# Mutations in a nanobody against dynein light chain

The target was a dynein light chain from the Chlorella clade: MAKYPLVAASDCSVDVKQDVVDVCVTACERHGADVEKCTQTIKEALDKRWGGPWHVVVGRAFAFEITHECKHFLHIFVGGTTGVLVWKL

The starting nanobody, numbered sequentially rather than by an antibody scheme, was: QVQLVESGGRLVQTGGSLRLSCAASGDISRTEFYGWFRQAPGKEREFVAAISRSGGSTYYADSVAGRFTISRDNAKNTVALQMNSLKPEDTAIYYCAAIVKIREYVHRLYWGQGTQVTVSS

Folding the sequences together gives this model.
């Protein structure tokens, strides 16, 4: 079974959501276990494409509480086990 | 404040079935995600199953697809995980998780304390 990304929560508009998902999936596929490079790649892409500052966390499991700018929050699981959290503020 | 309490974990034989329950309480009206995760000894916590805030979409890890079923009872604020055809590899502490919009533009992920599932050969 292909591992579809799972968007756990988001308030992004359709266009932003599609792009953020693509950025996260592409970075995780490209960098694999190198979570630092994955995190950096995601942040650089989002800041460039949608304006910054974005904040990025990558890990298998973590708790969070964040305040974010309206329509700029997304939490996704990629590859079934890698969690990515992005938000702008 | 939100609290998640898992129950139902116990020792079961290979091939057996077990139903876990997660009771959510507190200010949970704006829950956007429920999920089950598990952590085997010496391993990292991993995704098992999730159910959308609408209750209509479910997602499963490959290792449990076809054997486990996640379901939600909105009236009782519970999420259940029905586990069938259990294998020793399913031995783990099982955690319930939820993402809640606790205020406008504020999201928090909550974890339960976990319930132990042991599958003997």
């Amino acid at each position: 079974m292909a591992k579809y990304p799972l968007v756990a929560a988001s308030d992004c508009s359709v266009d932003v959501k599609q792009d953020v998902v693509d950025v996260c999936v592409t970075a995780c596929e490209r960098h694999g276990a190198d979570v630092e490079k994955c995190t950096q790649t995601i942040k650089e892409a989002l800041d460039k494409r949608w304006g910054g500052p974005w904040h990025v966390v990558v890990g298998r499991a973590f708790a969070f509480e964040i305040t974010h700018e309206c329509k700029h929050f997304l939490h996704i699981f990629v590859g079934g086990t890698t969690g990515v959290l992005v938000w702008k503020l | 404040q939100v609290q998640l309490v898992e129950s139902g974990g116990r020792l079961v034989q290979t091939g057996g079935s077990l139903r876990l329950s997660c009771a959510a309480s507190g200010d949970i009206s704006r829950t956007e995600f429920y999920g089950w995760f598990r952590q085997a000894p010496g391993k990292e916590r991993e995704f098992v199953a999730a159910i959308s805030r609408s209750g209509g979409s479910t997602y499963y890890a490959d290792s449990v697809a076809g054997r486990f079923t996640i379901s939600r009872d909105n009236a009782k604020n519970t999420v259940a995980l029905q586990m069938n055809s259990l294998k020793p590899e399913d031995t783990a502490i099982y955690y319930c998780a939820a993402i809640v919009k606790i205020r406008e533009y504020v999201h928090r992920l909550y974890w339960g304390q976990g319930t132990q599932v042991t599958v003997s050969s």

All structures, and all gains or losses in binding, were computed rather than measured.

## Step 1: I99->F/H107->M

The I99->F/H107->M variant was predicted to bind far more weakly than the starting design, the initial reference. In CDR3, I99 had packed against the target's A9, F64 and H75, while H107 hydrogen-bonded to its I66 and H68. The variant could not be placed reliably. Crowding at 99 or loss of the histidine's polar side chain could have been responsible.

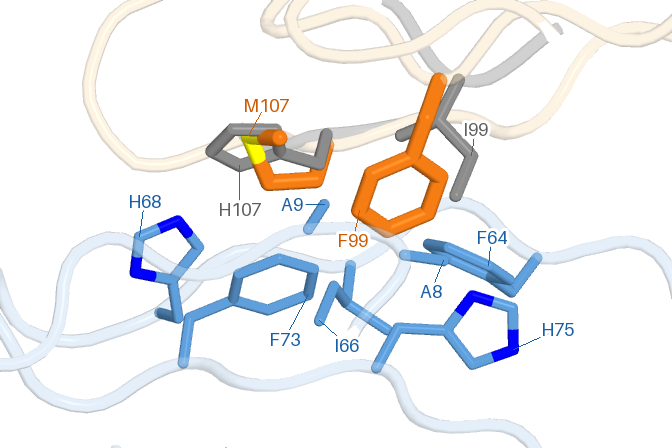
I99->F/H107->M near target F64, H68 and H75, with old side chains gray, new ones orange and target residues blue. Dashes in these pictures mark polar contacts in a single prediction; the text counts only contacts that most of the models share.

## Step 2: A50->I

The model suggested that A50->I lowered affinity. In CDR2, alanine had only grazed the target's L6, whereas isoleucine packed against L6 and F77. However, the binder's F33 lost target F77 and its F47 lost target L6, so the added bulk may have displaced useful contacts.

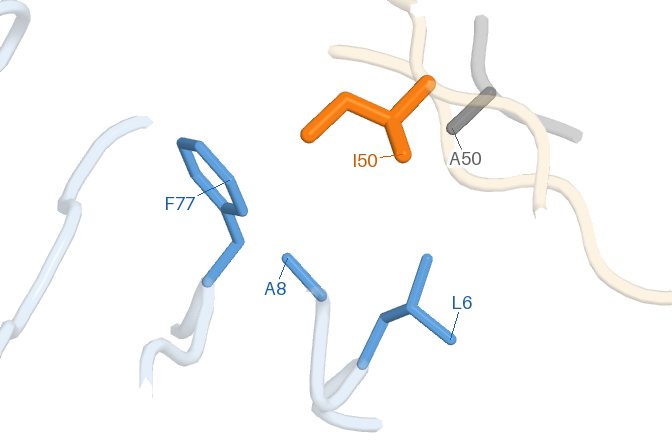
A50->I beside target L6, A8 and F77.

## Step 3: A50->L/L109->Y

In predicted binding, A50->L/L109->Y was a large setback. Binder A50 had lain by target L6, and L109 in CDR3 had met target F64 through packing and a backbone hydrogen bond. With both enlarged, no dependable complex emerged, and their effects could not be separated.

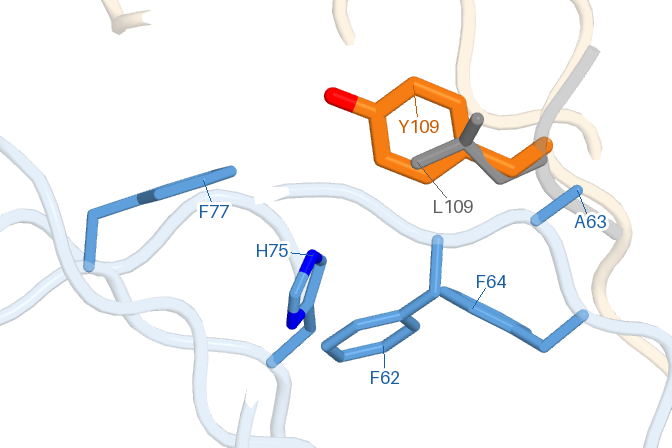
L109->Y near target F62, A63 and F64.

## Step 4: F33->S/Y105->N

The F33->S/Y105->N variant was predicted to bind far more tightly and became the reference. In CDR1, phenylalanine had packed against target A8 and F77; serine stayed against A8 and hydrogen-bonded to its backbone. In CDR3, asparagine kept the backbone pairing with target H68 but gave up C70.

Elsewhere, binder E32 gained a hydrogen bond to the backbone of target S10, and F47 shifted from target L6 to F77, while E44 lost its salt bridge to target R60. A small polar residue may have let CDR1 settle against the target strand, but neither mutation was tested alone.

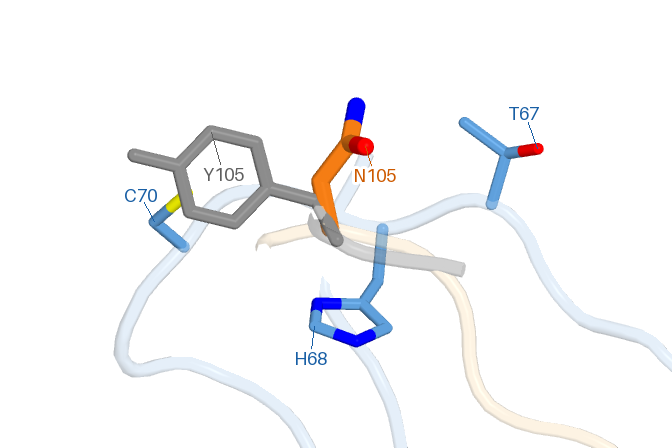
Y105->N beside target T67, H68 and C70.

## Step 5: V106->Y

The model left affinity about where it was after V106->Y. This CDR3 valine had packed against target E65 and T67. Tyrosine exchanged T67 for I66 and added hydrogen bonds to E65 and H68, with no evident benefit. The reference kept valine.

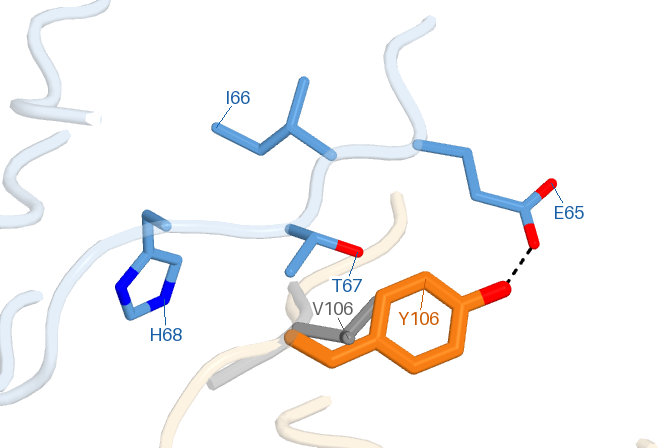
V106->Y along target E65, I66, T67 and H68.

## Step 6: S57->G/R108->N

For computed binding, S57->G/R108->N was a large loss. Position 57 in CDR2 merely brushed target L6 with either residue. In CDR3, asparagine reduced the salt bridge between R108 and target E65 to a neutral hydrogen bond, and binder E32 also lost its bond to target S10. The missing charge was a plausible cause, although glycine might have loosened CDR2.

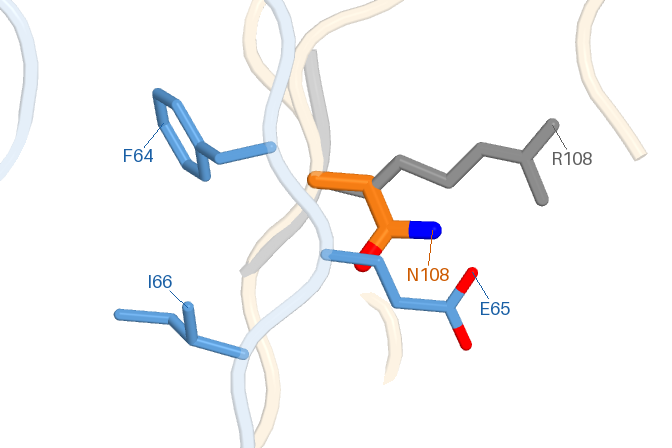
R108->N beside target F64, E65 and I66.

## Step 7: Y59->L/I99->L

Against the reference, Y59->L/I99->L was expected to bind more weakly. In CDR2, Y59 had covered target K3 to L6 and F77, and hydrogen-bonded to the backbone of G79 and G80. Leucine covered less and could not make those bonds. L99 added contacts with target A8 and A9, while binder E32 lost its bond to target S10. Either leucine could have been at fault.

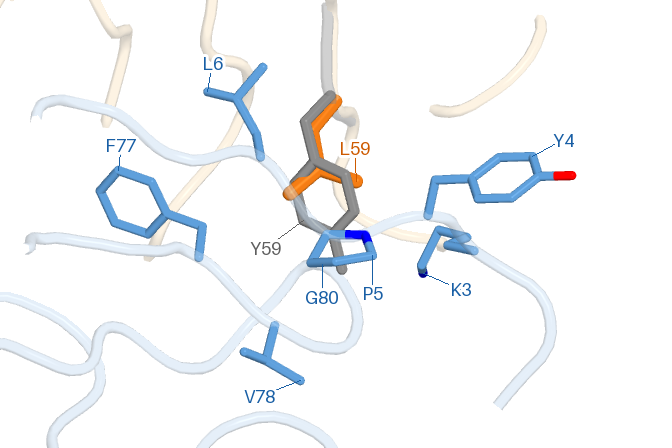
Y59->L near target K3, L6, F77 and G80.

## Step 8: Y59->V

The model indicated that Y59->V left affinity roughly unchanged, and tyrosine was retained. Valine touched only target L6, but the binder's F47 now packed against target G80 and its A61 formed a backbone hydrogen bond there. These contacts may have compensated. Since tyrosine proved replaceable, suspicion for the previous loss shifted toward I99->L.

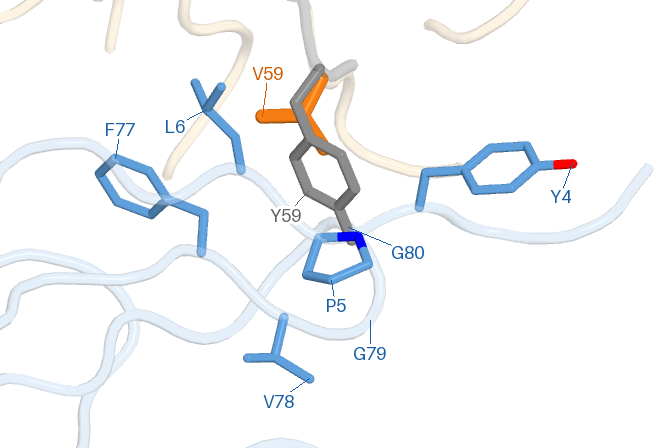
Y59->V near target L6, F77 and G80.

## Step 9: N105->A

In predicted binding, N105->A was neither a gain nor a loss, and the reference stood. Alanine preserved the backbone hydrogen bond to target H68 and also touched C70. The asparagine side chain therefore seemed to contribute little.

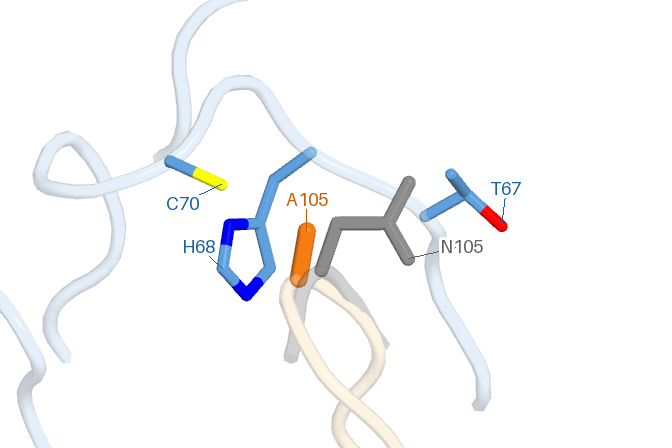
N105->A beside target T67, H68 and C70.

## Step 10: I102->Y/L109->Y

The I102->Y/L109->Y variant was predicted to bind less tightly than the reference. In CDR3, I102 had packed against target E65, whereas tyrosine found no lasting partner. Y109 kept leucine's contacts with target A63 and F64. The loss might have come from position 102 or from placing a hydroxyl on a nonpolar surface at 109.

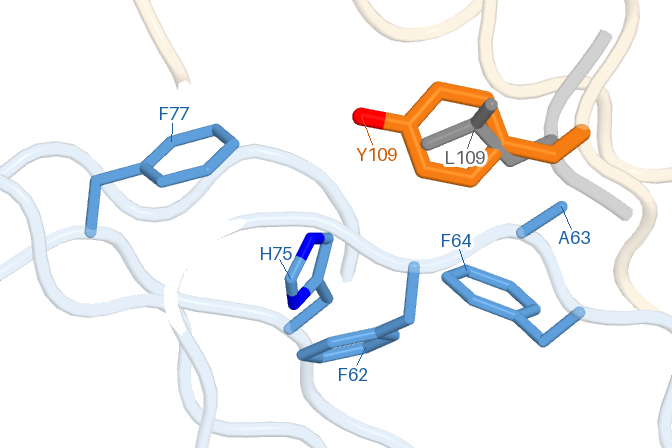
L109->Y near target A63, F64 and F77.

## Step 11: L109->F

The model suggested that L109->F raised affinity, and it was carried forward. Like leucine, phenylalanine packed against target A63 and F64 and paired with the F64 backbone. The unchanged partners did not explain the gain, though a flat, nonpolar ring may have fitted this aromatic patch more closely.

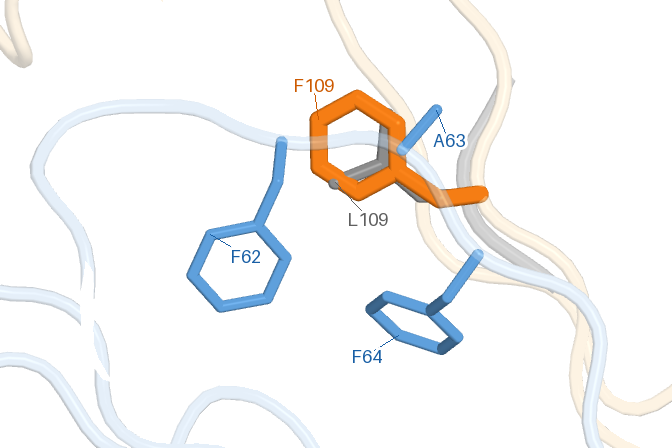
L109->F beside target F62, A63 and F64.

## Step 12: F109->W

In modelled binding, F109->W fell far behind the new reference. Tryptophan kept the contacts with target A63 and F64 and extended to H75 and F77. Its larger ring system may have exceeded the space available, so that touching more residues brought a poorer fit.

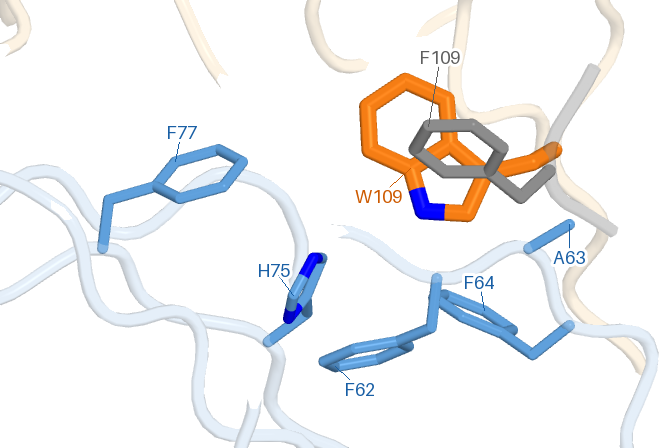
F109->W near target F64, H75 and F77.

## Step 13: Y59->E/R108->N

The Y59->E/R108->N variant was expected to bind far more weakly than the reference. Its position on the target was uncertain. It put a charge where tyrosine had lain against target L6 and F77, and again removed the positive partner of target E65. Either could have been costly.

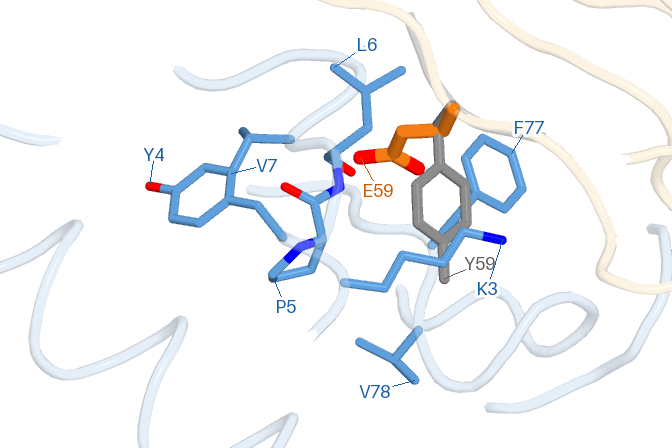
Y59->E near target K3, L6 and F77, with the variant overlaid on the reference pose.

## Step 14: N105->H/V106->Y

The model put affinity far lower after N105->H/V106->Y. Histidine kept the backbone bond to target H68 and packed against H68 and C70, while tyrosine left target T67 for E65 and I66. These contacts offered no clear explanation. V106->Y alone had been neutral in an earlier reference, which cast suspicion on histidine or on the two rings together.

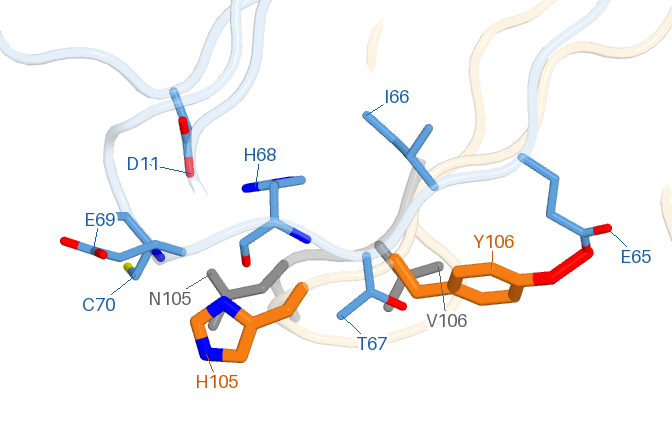
N105->H/V106->Y along target E65, I66, H68 and C70.

## Step 15: I99->V/R108->K

In predicted binding, I99->V/R108->K was an improvement, and it became the reference. Valine kept target A9 and F64 but no longer reached H75, and lysine preserved the salt bridge to target E65. The binder's F109 and W111 both gained packing against target F62. Smaller side chains may have let CDR3 sit closer, though neither mutation could be credited individually.

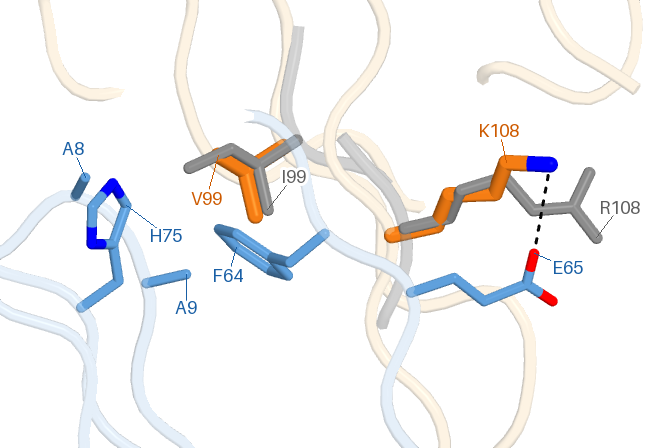
I99->V/R108->K near target A9, F64, E65 and H75.

## Step 16: V99->Q/F109->D

The V99->Q/F109->D variant was predicted to bind far more weakly than the reference. Both original side chains had packed against target F64, and no convincing complex formed without them. An amide and a carboxylate would probably be costly to strip of water on this nonpolar surface.

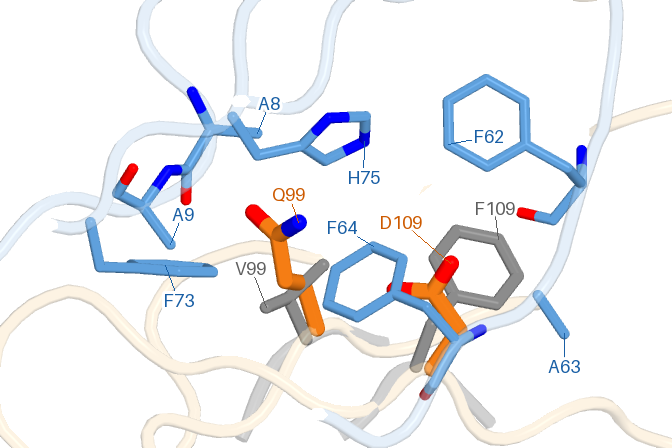
V99->Q/F109->D near target A9, A63 and F64, with the variant overlaid on the reference pose.

## Step 17: V99->R

The model suggested that V99->R left affinity far lower. Valine had nestled against target A9 and F64, whereas the arginine variant had no well-defined placement. A long, charged side chain apparently did not suit this hydrophobic site.

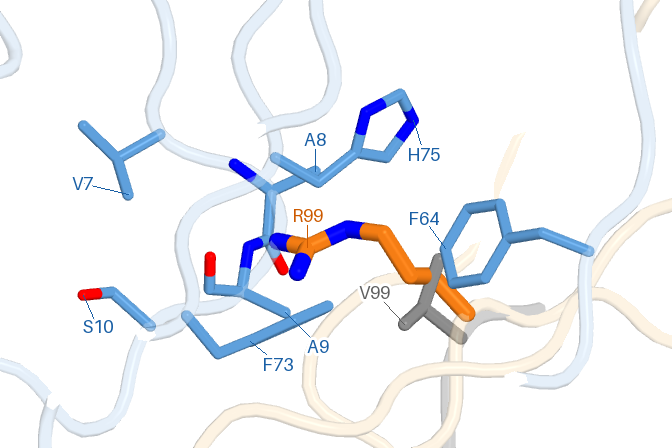
V99->R near target A9, F64 and H75, with the variant overlaid on the reference pose.

## The resulting design

The best design overall came from step 15 and carried F33->S/I99->V/Y105->N/R108->K/L109->F. It was predicted to bind far better than the starting nanobody, with a confidently modelled interface.

Its sequence was: QVQLVESGGRLVQTGGSLRLSCAASGDISRTESYGWFRQAPGKEREFVAAISRSGGSTYYADSVAGRFTISRDNAKNTVALQMNSLKPEDTAIYYCAAVVKIRENVHKFYWGQGTQVTVSS

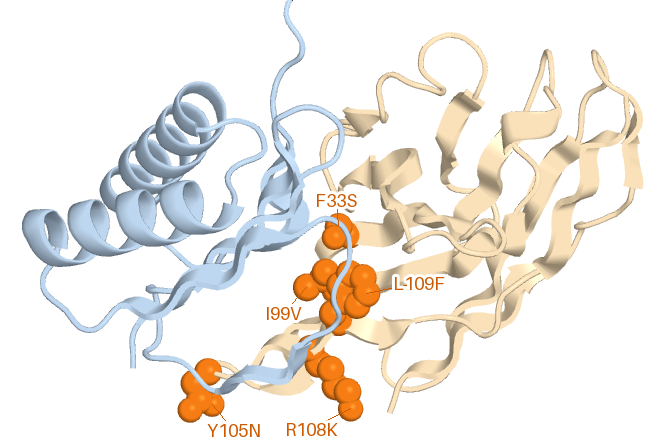
The final complex, with the target pale blue, the binder pale orange and the mutated side chains as orange spheres.

## What the target favored

The predictions favored a CDR3 that paired its backbone with the target, through binder positions 105, 107 and 109 opposite target H68, I66 and F64. Around target F64, they favored nonpolar side chains of the proper size: valine or isoleucine at binder position 99 and phenylalanine at 109. Position 108 did best with a positive charge facing target E65, and 105 accepted asparagine or alanine equally.

On the target's neighboring strands, the favored design placed a small hydrogen-bonding serine at binder position 33 against A8, and covered F77 with its F37, F47, A50 and Y59. Valine could stand in at 59.

The predictions argued against bulk at binder position 50, arginine at 99 and tryptophan at 109. From paired mutations only, they also cautioned against polar residues at 109 and loss of the charge at 108. Additional contacts alone were a poor guide to predicted affinity.